Mutating a minibinder against an archaeal HEPN domain protein

The binder covers a mostly helical surface on a HEPN domain-containing protein from Archaea, where nonpolar side chains lie among acidic and basic ones. It is an 81-residue minibinder that meets this surface with its first and fourth helices. All structures and binding outcomes here are computed predictions, not measurements.

Target sequence: MVRRGAEAWLRQAERDLRKAINDLQTQDWDSAAFWSQQSAGKALKALLMNSGIVYRGHELLEIAHVIRSEVGIDTSVIDKDLRELTIHYTVARYPDAANALPYELYDEEKARDLVERAKKVVEWVKQNLH

Starting binder sequence: MTADEVFMALLRIISEGTEKGDGEEGLKQMEEVAAKYLGEEKLKEVVQDFRKKNPDIKDPLAVLRAEAVALMRVINELENQ

Computed backbone of the complex, before any changes:
Amino acid sequence: MVRRGAEAWLRQAERDLRKAINDLQTQDWDSAAFWSQQSAGKALKALLMNSGIVYRGHELLEIAHVIRSEVGIDTSVIDKDLRELTIHYTVARYPDAANALPYELYDEEKARDLVERAKKVVEWVKQNLH
Amino acid sequence: MTADEVFMALLRIISEGTEKGDGEEGLKQMEEVAAKYLGEEKLKEVVQDFRKKNPDIKDPLAVLRAEAVALMRVINELENQ
Repeated sequence: MVRRGAEAWLRQAERDLRKAINDLQTQDWDSAAFWSQQSAGKALKALLMNSGIVYRGHELLEIAHVIRSEVGIDTSVIDKDLRELTIHYTVARYPDAANALPYELYDEEKARDLVERAKKVVEWVKQNLH
Repeated sequence: MTADEVFMALLRIISEGTEKGDGEEGLKQMEEVAAKYLGEEKLKEVVQDFRKKNPDIKDPLAVLRAEAVALMRVINELENQ
């Protein structure tokens, strides 16, 4: 049985994923990358909440570490996806020395790849909730 | 150190360097951490290649952030297969 708080986090993750998918349709590639990372983070938080763990941080790899150490679930299937989402979120959010605007770092192919990685994380969480 | 531990350390170093306005200390810490995973020889290769391709970045915080991303990409590539 999935806890009520976990269901709420998962609904928010799915909403963020829909935002990312809509961003692909409007060609907002950097926004698609942002909401992909947000979706993955909220999905991972749903898994923690379902085990009674309230996590206050936002970093994907830290959440995955807590899942492995505190819930005892192997995350290896999604670890590369989480690292890839982390790289692109970092690039999108910090002013970088190259003076390139964040949206110039993204094209359609990269944005679609990140959305697919977020879908994989959300699906993985659903499988591990039940 | 695992790849995930290096990533988490690099992110903390970026955040602290940004908060304190100290990109040069951040760069020192980041390269020390990355060397534990990559080894000194590979670290020098990645850093030299990054600097060669980005000769105009002058702000130490901008260097810190961009070099961290370059290291993360290499580490994630090595973790495949």

Each trial makes one or more mutations in the template, meaning the best binder design so far.

1. Is the V69S+E79D version predicted to bind better than the starting template? No, it comes out poorer. On helix 4, the binder's Val69 rests against target Thr90 and Val91, whereas serine only grazes Val91. Binder Asp79 gains a salt bridge to target Arg83 and a backbone hydrogen bond to Lys80. Lost nonpolar packing may outweigh these gains, though either mutation could be responsible.

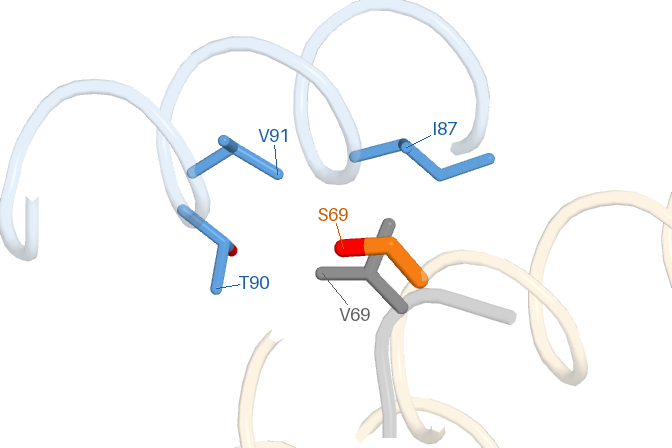
V69S beside target Ile87, Thr90 and Val91, with the old side chain gray, the new one orange and target residues blue. Dashes in these pictures mark polar contacts in a single prediction; the description keeps to bonds found in a majority of the models.

2. Does D4E+A66S weaken predicted binding? No, it strengthens it, and both mutations enter the template. On helix 1, Glu4 keeps the salt bridge to target Arg83 but loses the one to Arg68. On helix 4, Ala66 hardly reaches target Asp96, while serine hydrogen-bonds to that residue's backbone and to Asn99. The added hydroxyl plausibly helps, but its effect is not isolated.

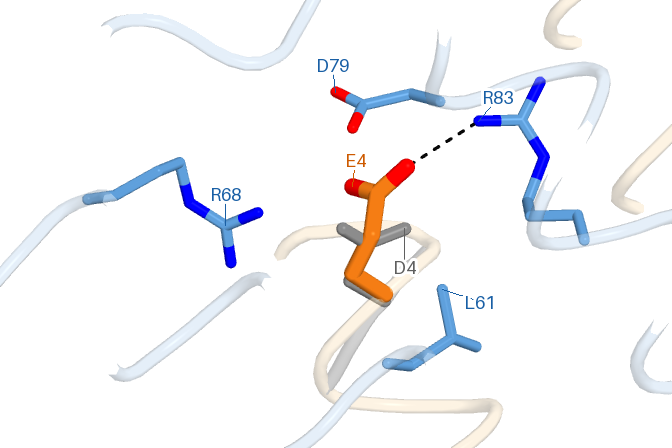
D4E with target Leu61, Arg68, Asp79 and Arg83.

3. Does V69A+E79D send predicted binding up or down, or leave it flat? Down, by a lot. In this template, Val69 sits against target Thr90, Ala100 and Leu101, and the shorter alanine holds no lasting contact. Binder Asp79 again pairs with target Arg83. Position 69 seems to need nonpolar bulk, although both trials that shrink it also carry E79D.

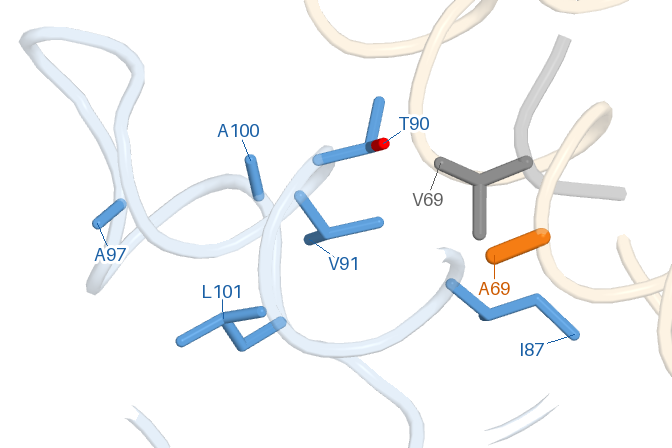
V69A among target Ile87, Thr90, Val91, Ala97, Ala100 and Leu101.

4. Is E4P+I14T expected to improve on the template? No, it is predicted to be a far poorer binder. Proline gives up binder Glu4's salt bridge to target Arg83, merely brushes Leu61 and may disturb helix 1. Further along that helix, threonine meets target Tyr94 as isoleucine does, though with less nonpolar surface to offer.

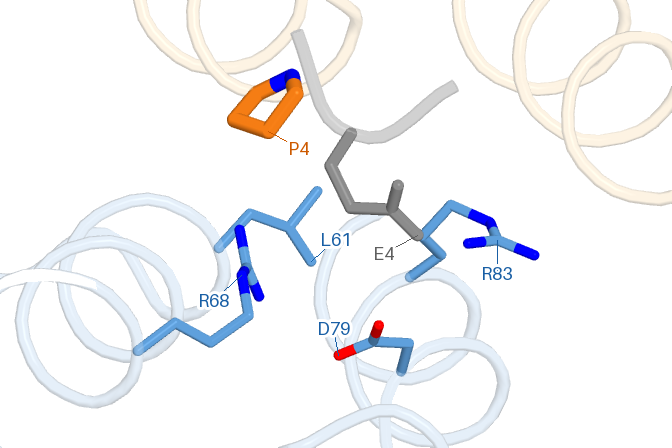
E4P near target Leu61, Arg68, Asp79 and Arg83.

5. Does S15E weaken binding? No, predicted binding looks unaffected, and the template stays. Serine and glutamate at this helix 1 position both only skim target Arg93 and Tyr94. The new charge forms no salt bridge with the arginine, which may be why it brings no gain.

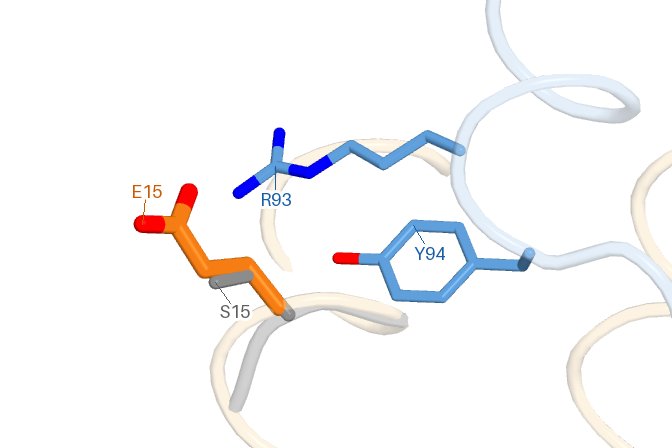
S15E beside target Arg93 and Tyr94.

6. Up, down or flat: how does M8I affect modelled binding? Flat, so methionine stays. On helix 1, Met8 lies across target Leu61, Glu62 and His65, and isoleucine retains the first two. The His65 contact appears dispensable when a similarly sized nonpolar side chain covers the rest.

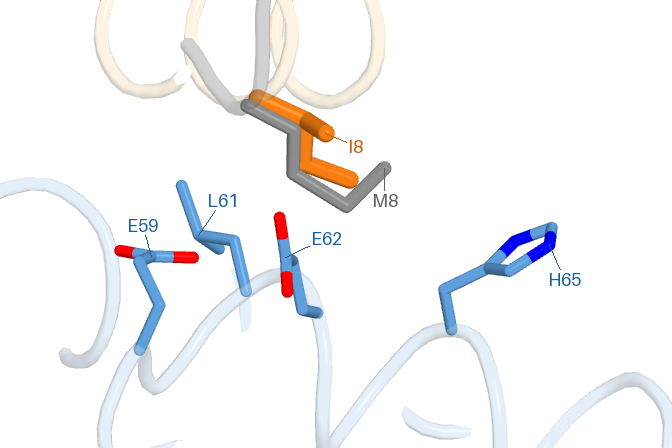
M8I with target Glu59, Leu61, Glu62 and His65.

7. Is the N54D version a better binder than the template? No, they are predicted to be on par, and it is not kept. This binder loop position scarcely reaches target Asn99 as either an amide or an acid, so its charge probably matters little.

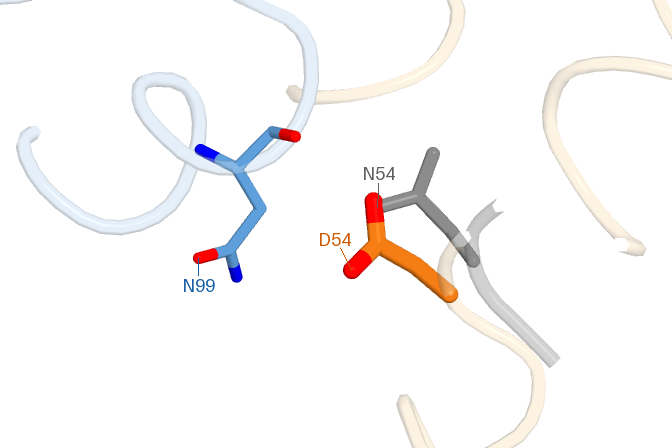
N54D near target Asn99.

8. Does F7Y+R65K weaken predicted binding? Yes, greatly. The template's Phe7, on helix 1, nestles among target Leu61, Arg83, Thr86 and Ile87. Its Arg65, on helix 4, leans on target Tyr94 and Ala97 and forms a salt bridge with Asp96. The mutant cannot be placed reliably on the target, so its contacts are unknown. A tyrosine hydroxyl might fit poorly in that snug site, but lysine may share the blame.

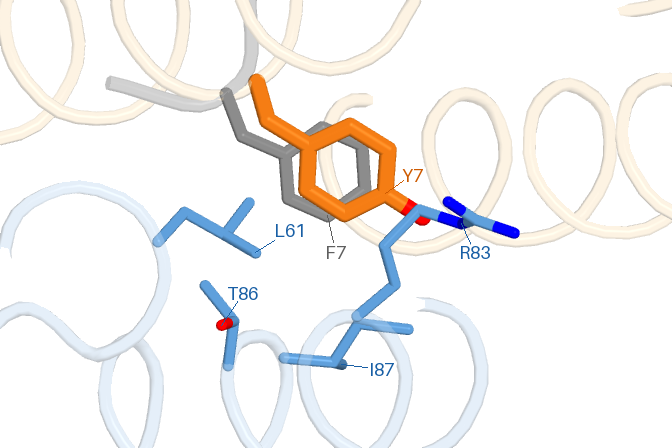
F7Y with target Leu61, Arg83, Thr86 and Ile87.

9. Which way, if any, does M8N+S66E move computed binding? Sharply down. Binder Glu66 touches target Ala97 but loses serine's hydrogen bonds to Asp96 and Asn99, and brings a negative charge near that aspartate. Binder Asn8 puts a polar amide against target Leu61 and no longer reaches His65. The salt bridge from binder Glu4 to target Arg83 also gives way to one with Arg68, so several changes may contribute.

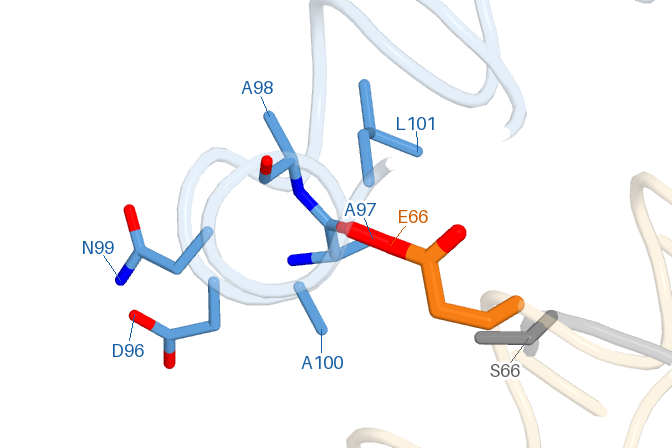
S66E alongside target Asp96, Ala97, Ala98, Asn99, Ala100 and Leu101.

10. Does A62N make a better binder than the template? No, the predictions are about level, and alanine remains. Both side chains rest against target Asp96 from helix 4. The amide adds no hydrogen bond to the target, suggesting that there is room for it but little to gain.

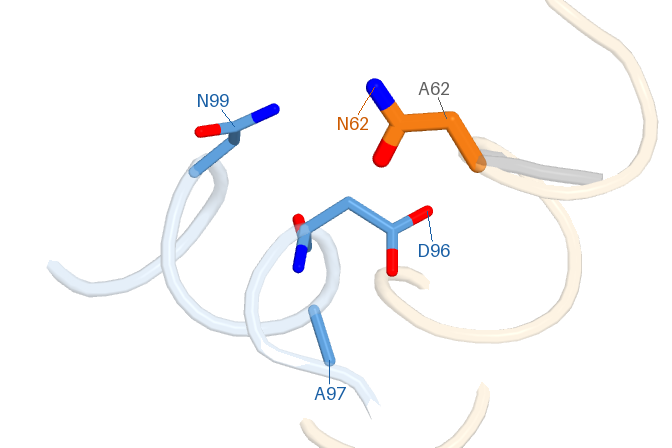
A62N beside target Asp96, Ala97 and Asn99.

11. Does I14L+R73V weaken modelled binding? No, it strengthens it, and the pair is carried forward. Binder Leu14 preserves the contact with target Tyr94. On helix 4, Val73 gives up arginine's contact with target Leu101 and its salt bridge to Glu104, keeps Ile87 and picks up Pro102. A compact nonpolar residue may suit this patch, though the gain cannot be assigned to one mutation.

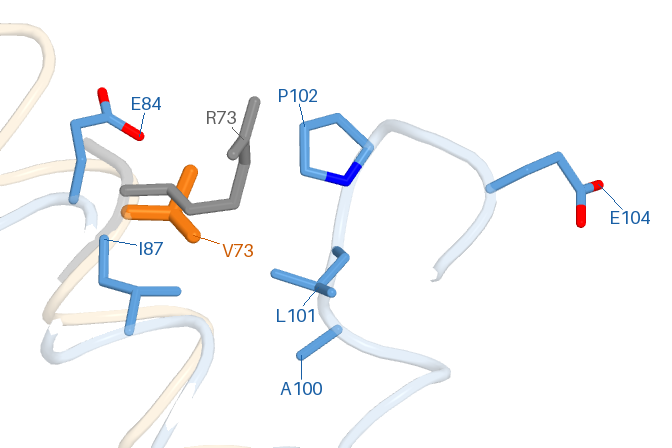
R73V among target Glu84, Ile87, Ala100, Leu101, Pro102 and Glu104.

12. Is predicted binding up, down or flat with E4W+A70M? Down. Binder Trp4 spreads over target Leu61, Ala64, Arg68, Asp79 and Leu82, but cannot make glutamate's salt bridge to Arg83. On helix 4, Met70 trades a glancing contact with target Ala100 for one with Leu101. The wider coverage may not repay the lost charge pair.

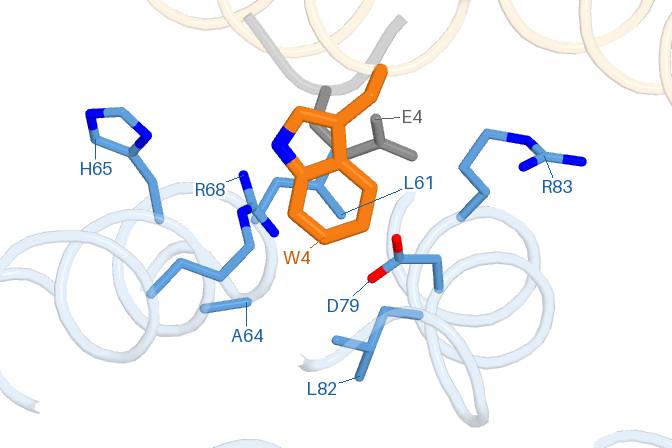
E4W with target Leu61, Ala64, His65, Arg68, Asp79, Leu82 and Arg83.

13. Is the L11Y+F50S version expected to bind better than the template? No, it fares worse. On helix 1, Tyr11 keeps leucine's contact with target Glu59 but swaps Thr90 for Tyr89, while binder Ser66 loses its bond to the target's Asp96 backbone. Phe50, on helix 3, only grazes target Ala100, and serine makes no stable contact, so any cost there may arise within the binder's own fold.

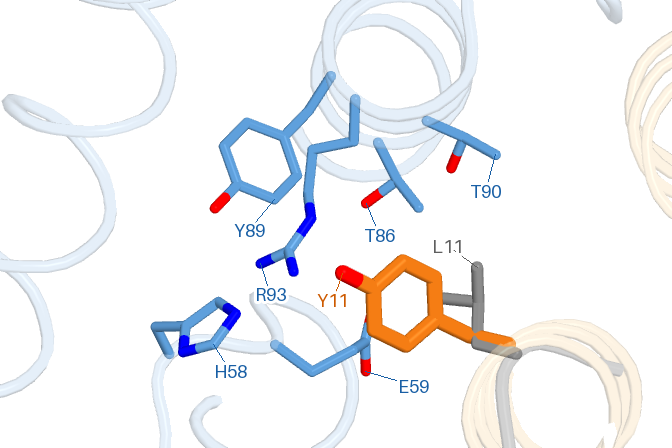
L11Y among target His58, Glu59, Thr86, Tyr89, Thr90 and Arg93.

14. Does R65V weaken predicted binding? Yes, it does. Binder Val65 still lies against target Tyr94 and adds Ala97, but arginine's salt bridge to Asp96 is gone. As this is the only mutation, it suggests that the charge pair is worth more than the extra nonpolar contact.

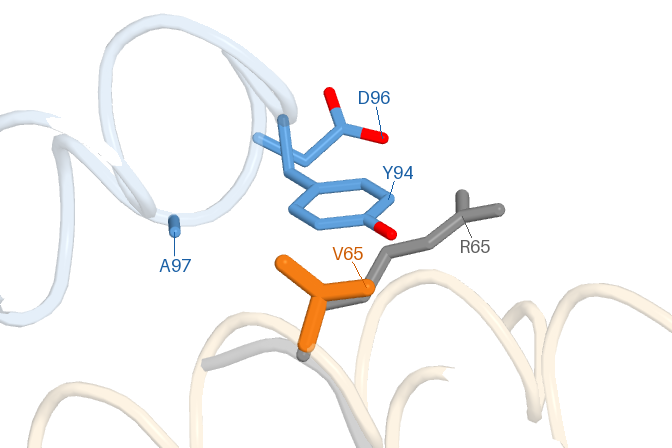
R65V beside target Tyr94, Asp96 and Ala97.

15. Up, down or flat: what does E79Q do to computed binding? Down. Glutamate and glutamine both lie against target Arg83 from the end of helix 4, so the local contacts do not explain the drop. Removing the negative charge may lessen attraction to that arginine. Farther away, binder Leu11 also loses touch with target Thr90.

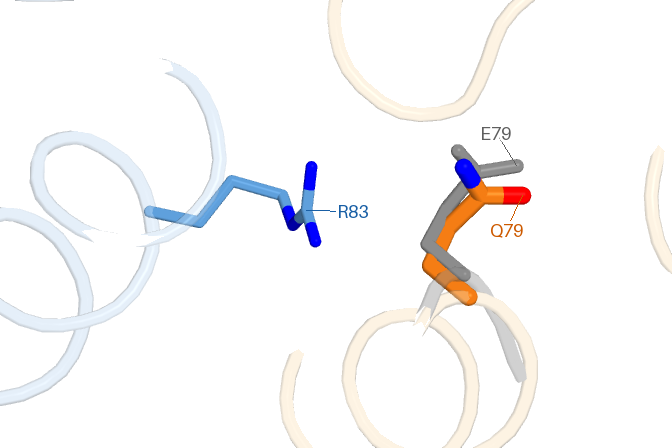
E79Q next to target Arg83.

16. Is the M30I version a better binder than the template? Yes, it is predicted to be, and it becomes the template. Neither side chain at this helix 2 position has a lasting contact with the target. Elsewhere, binder Ala62 regains target Asp96, while binder Val69 and Val73 lose target Leu101 and Ile87 respectively. These shifts offer no clear explanation, though better packing inside the binder is possible.

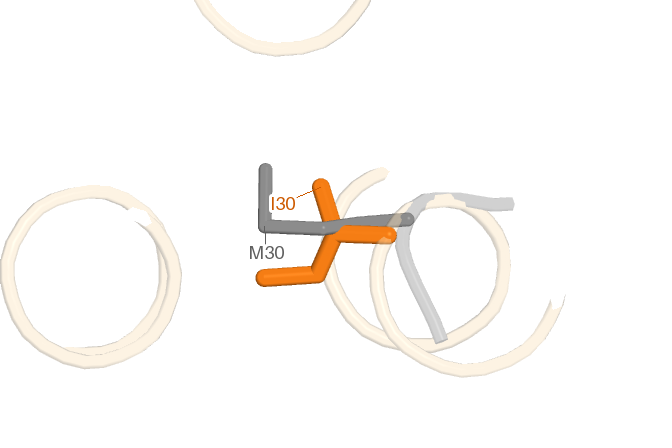
M30I, with no target residue near enough to be drawn.

17. Does F7L+M8V weaken modelled binding? Yes, by a wide margin. Binder Leu7 holds target Leu61 and Arg83 but loses Ile87, and binder Val8 holds target Leu61 and Glu62 but loses His65. Shrinking two neighbors at once may loosen helix 1, whose Thr18 also parts from target Tyr94.

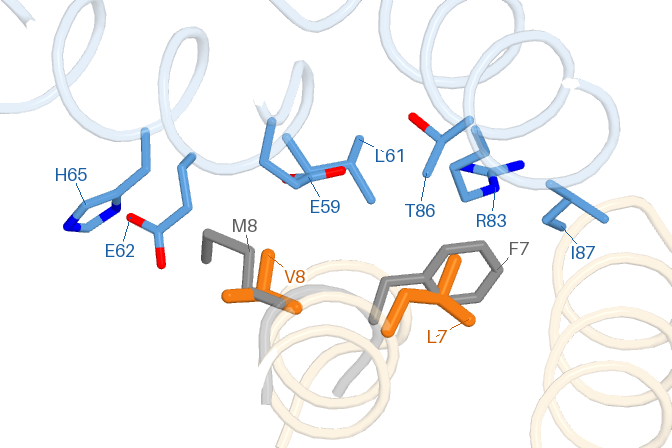
F7L+M8V with target Glu59, Leu61, Glu62, His65, Arg83, Thr86 and Ile87.

18. Does predicted binding rise, fall or stay flat with M8F+E79N? It falls steeply. Binder Phe8 touches target Glu62 but loses methionine's contacts with Leu61 and His65, perhaps because a rigid ring cannot follow the same path. Binder Asn79 stays against target Arg83 but, like glutamine, lacks the charge. Both mutations may carry a cost.

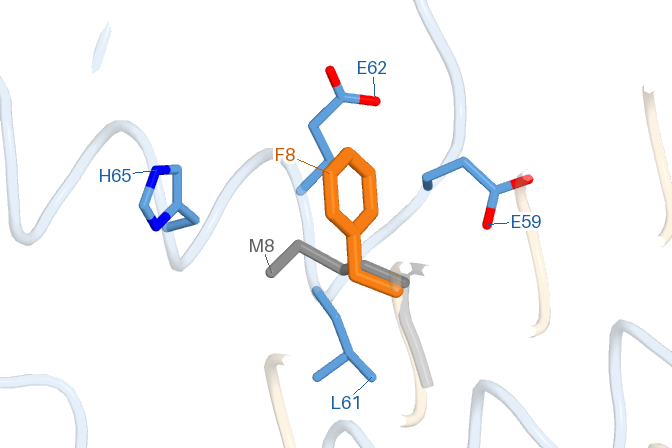
M8F near target Glu59, Leu61, Glu62 and His65.

19. Is R65K+A70L predicted to bind better than the template? No, it comes out poorer. Binder Lys65 keeps the positive charge and the contact with target Tyr94, yet makes no salt bridge to Asp96. Binder Leu70 reaches target Leu101 where alanine only skims Ala100, and binder Ser66 loses its bond to the target's Asp96 backbone. The shorter lysine, the bulkier leucine or both may upset the fit around that aspartate.

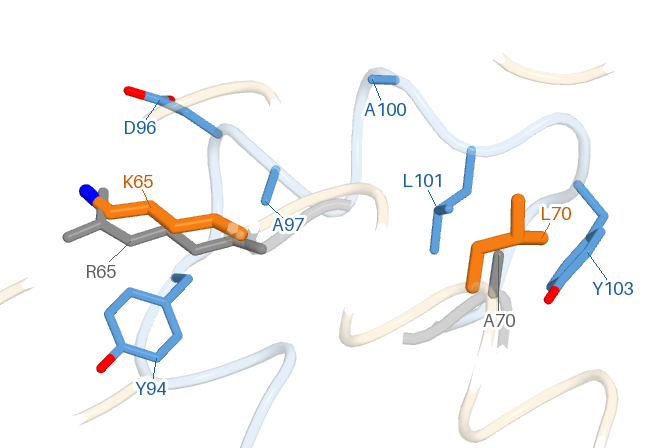
R65K+A70L with target Tyr94, Asp96, Ala97, Ala100, Leu101 and Tyr103.

The best design overall is the template from trial 16. It carries D4E+I14L+M30I+A66S+R73V and is predicted to bind far better than the starting design, with a confidently modelled interface.

Final binder sequence: MTAEEVFMALLRILSEGTEKGDGEEGLKQIEEVAAKYLGEEKLKEVVQDFRKKNPDIKDPLAVLRSEAVALMVVINELENQ

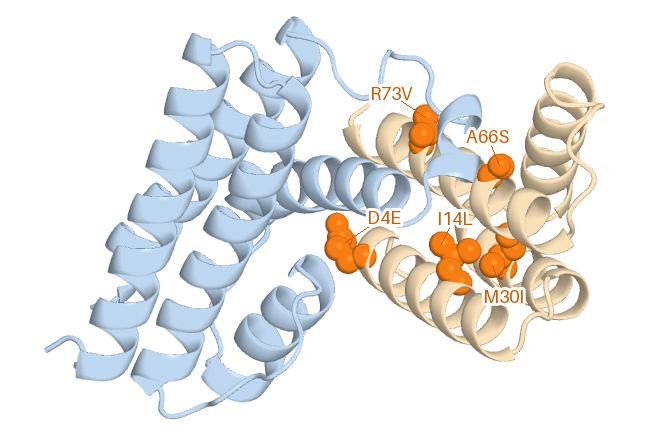
The whole final complex, with the target pale blue, the binder pale orange and side chains that differ from the start as orange spheres.

What does this target want from a binder? The predictions favor closely fitted nonpolar side chains on two helices. On helix 1, these are Phe7 against target Leu61, Arg83 and Ile87, methionine or isoleucine at position 8, and leucines at 11 and 14. On helix 4, they are Val69 against target Val91, Ala97 and Ala100, Met72 against target Ile87, and Val73 against target Pro102. Most of these preferences are inferred from paired mutations, and Met72 rests on its modelled contact alone.

Around this packing, the predictions favor polar partners for two target residues. Arg83 is met by the binder's acidic Glu4 and Glu79, and by hydrogen bonds from its untested Asn76 and Asn80. Target Asp96 takes a salt bridge from binder Arg65 and a hydrogen bond to its backbone from binder Ser66. Away from the interface, isoleucine is favored over methionine at binder position 30.

The changes to avoid in the binder are most clearly the loss of Arg65's salt bridge or Glu79's charge. The paired trials also argue against replacing Phe7, shrinking Val69, or putting proline or tryptophan at 4, asparagine or phenylalanine at 8, tyrosine at 11 or glutamate at 66.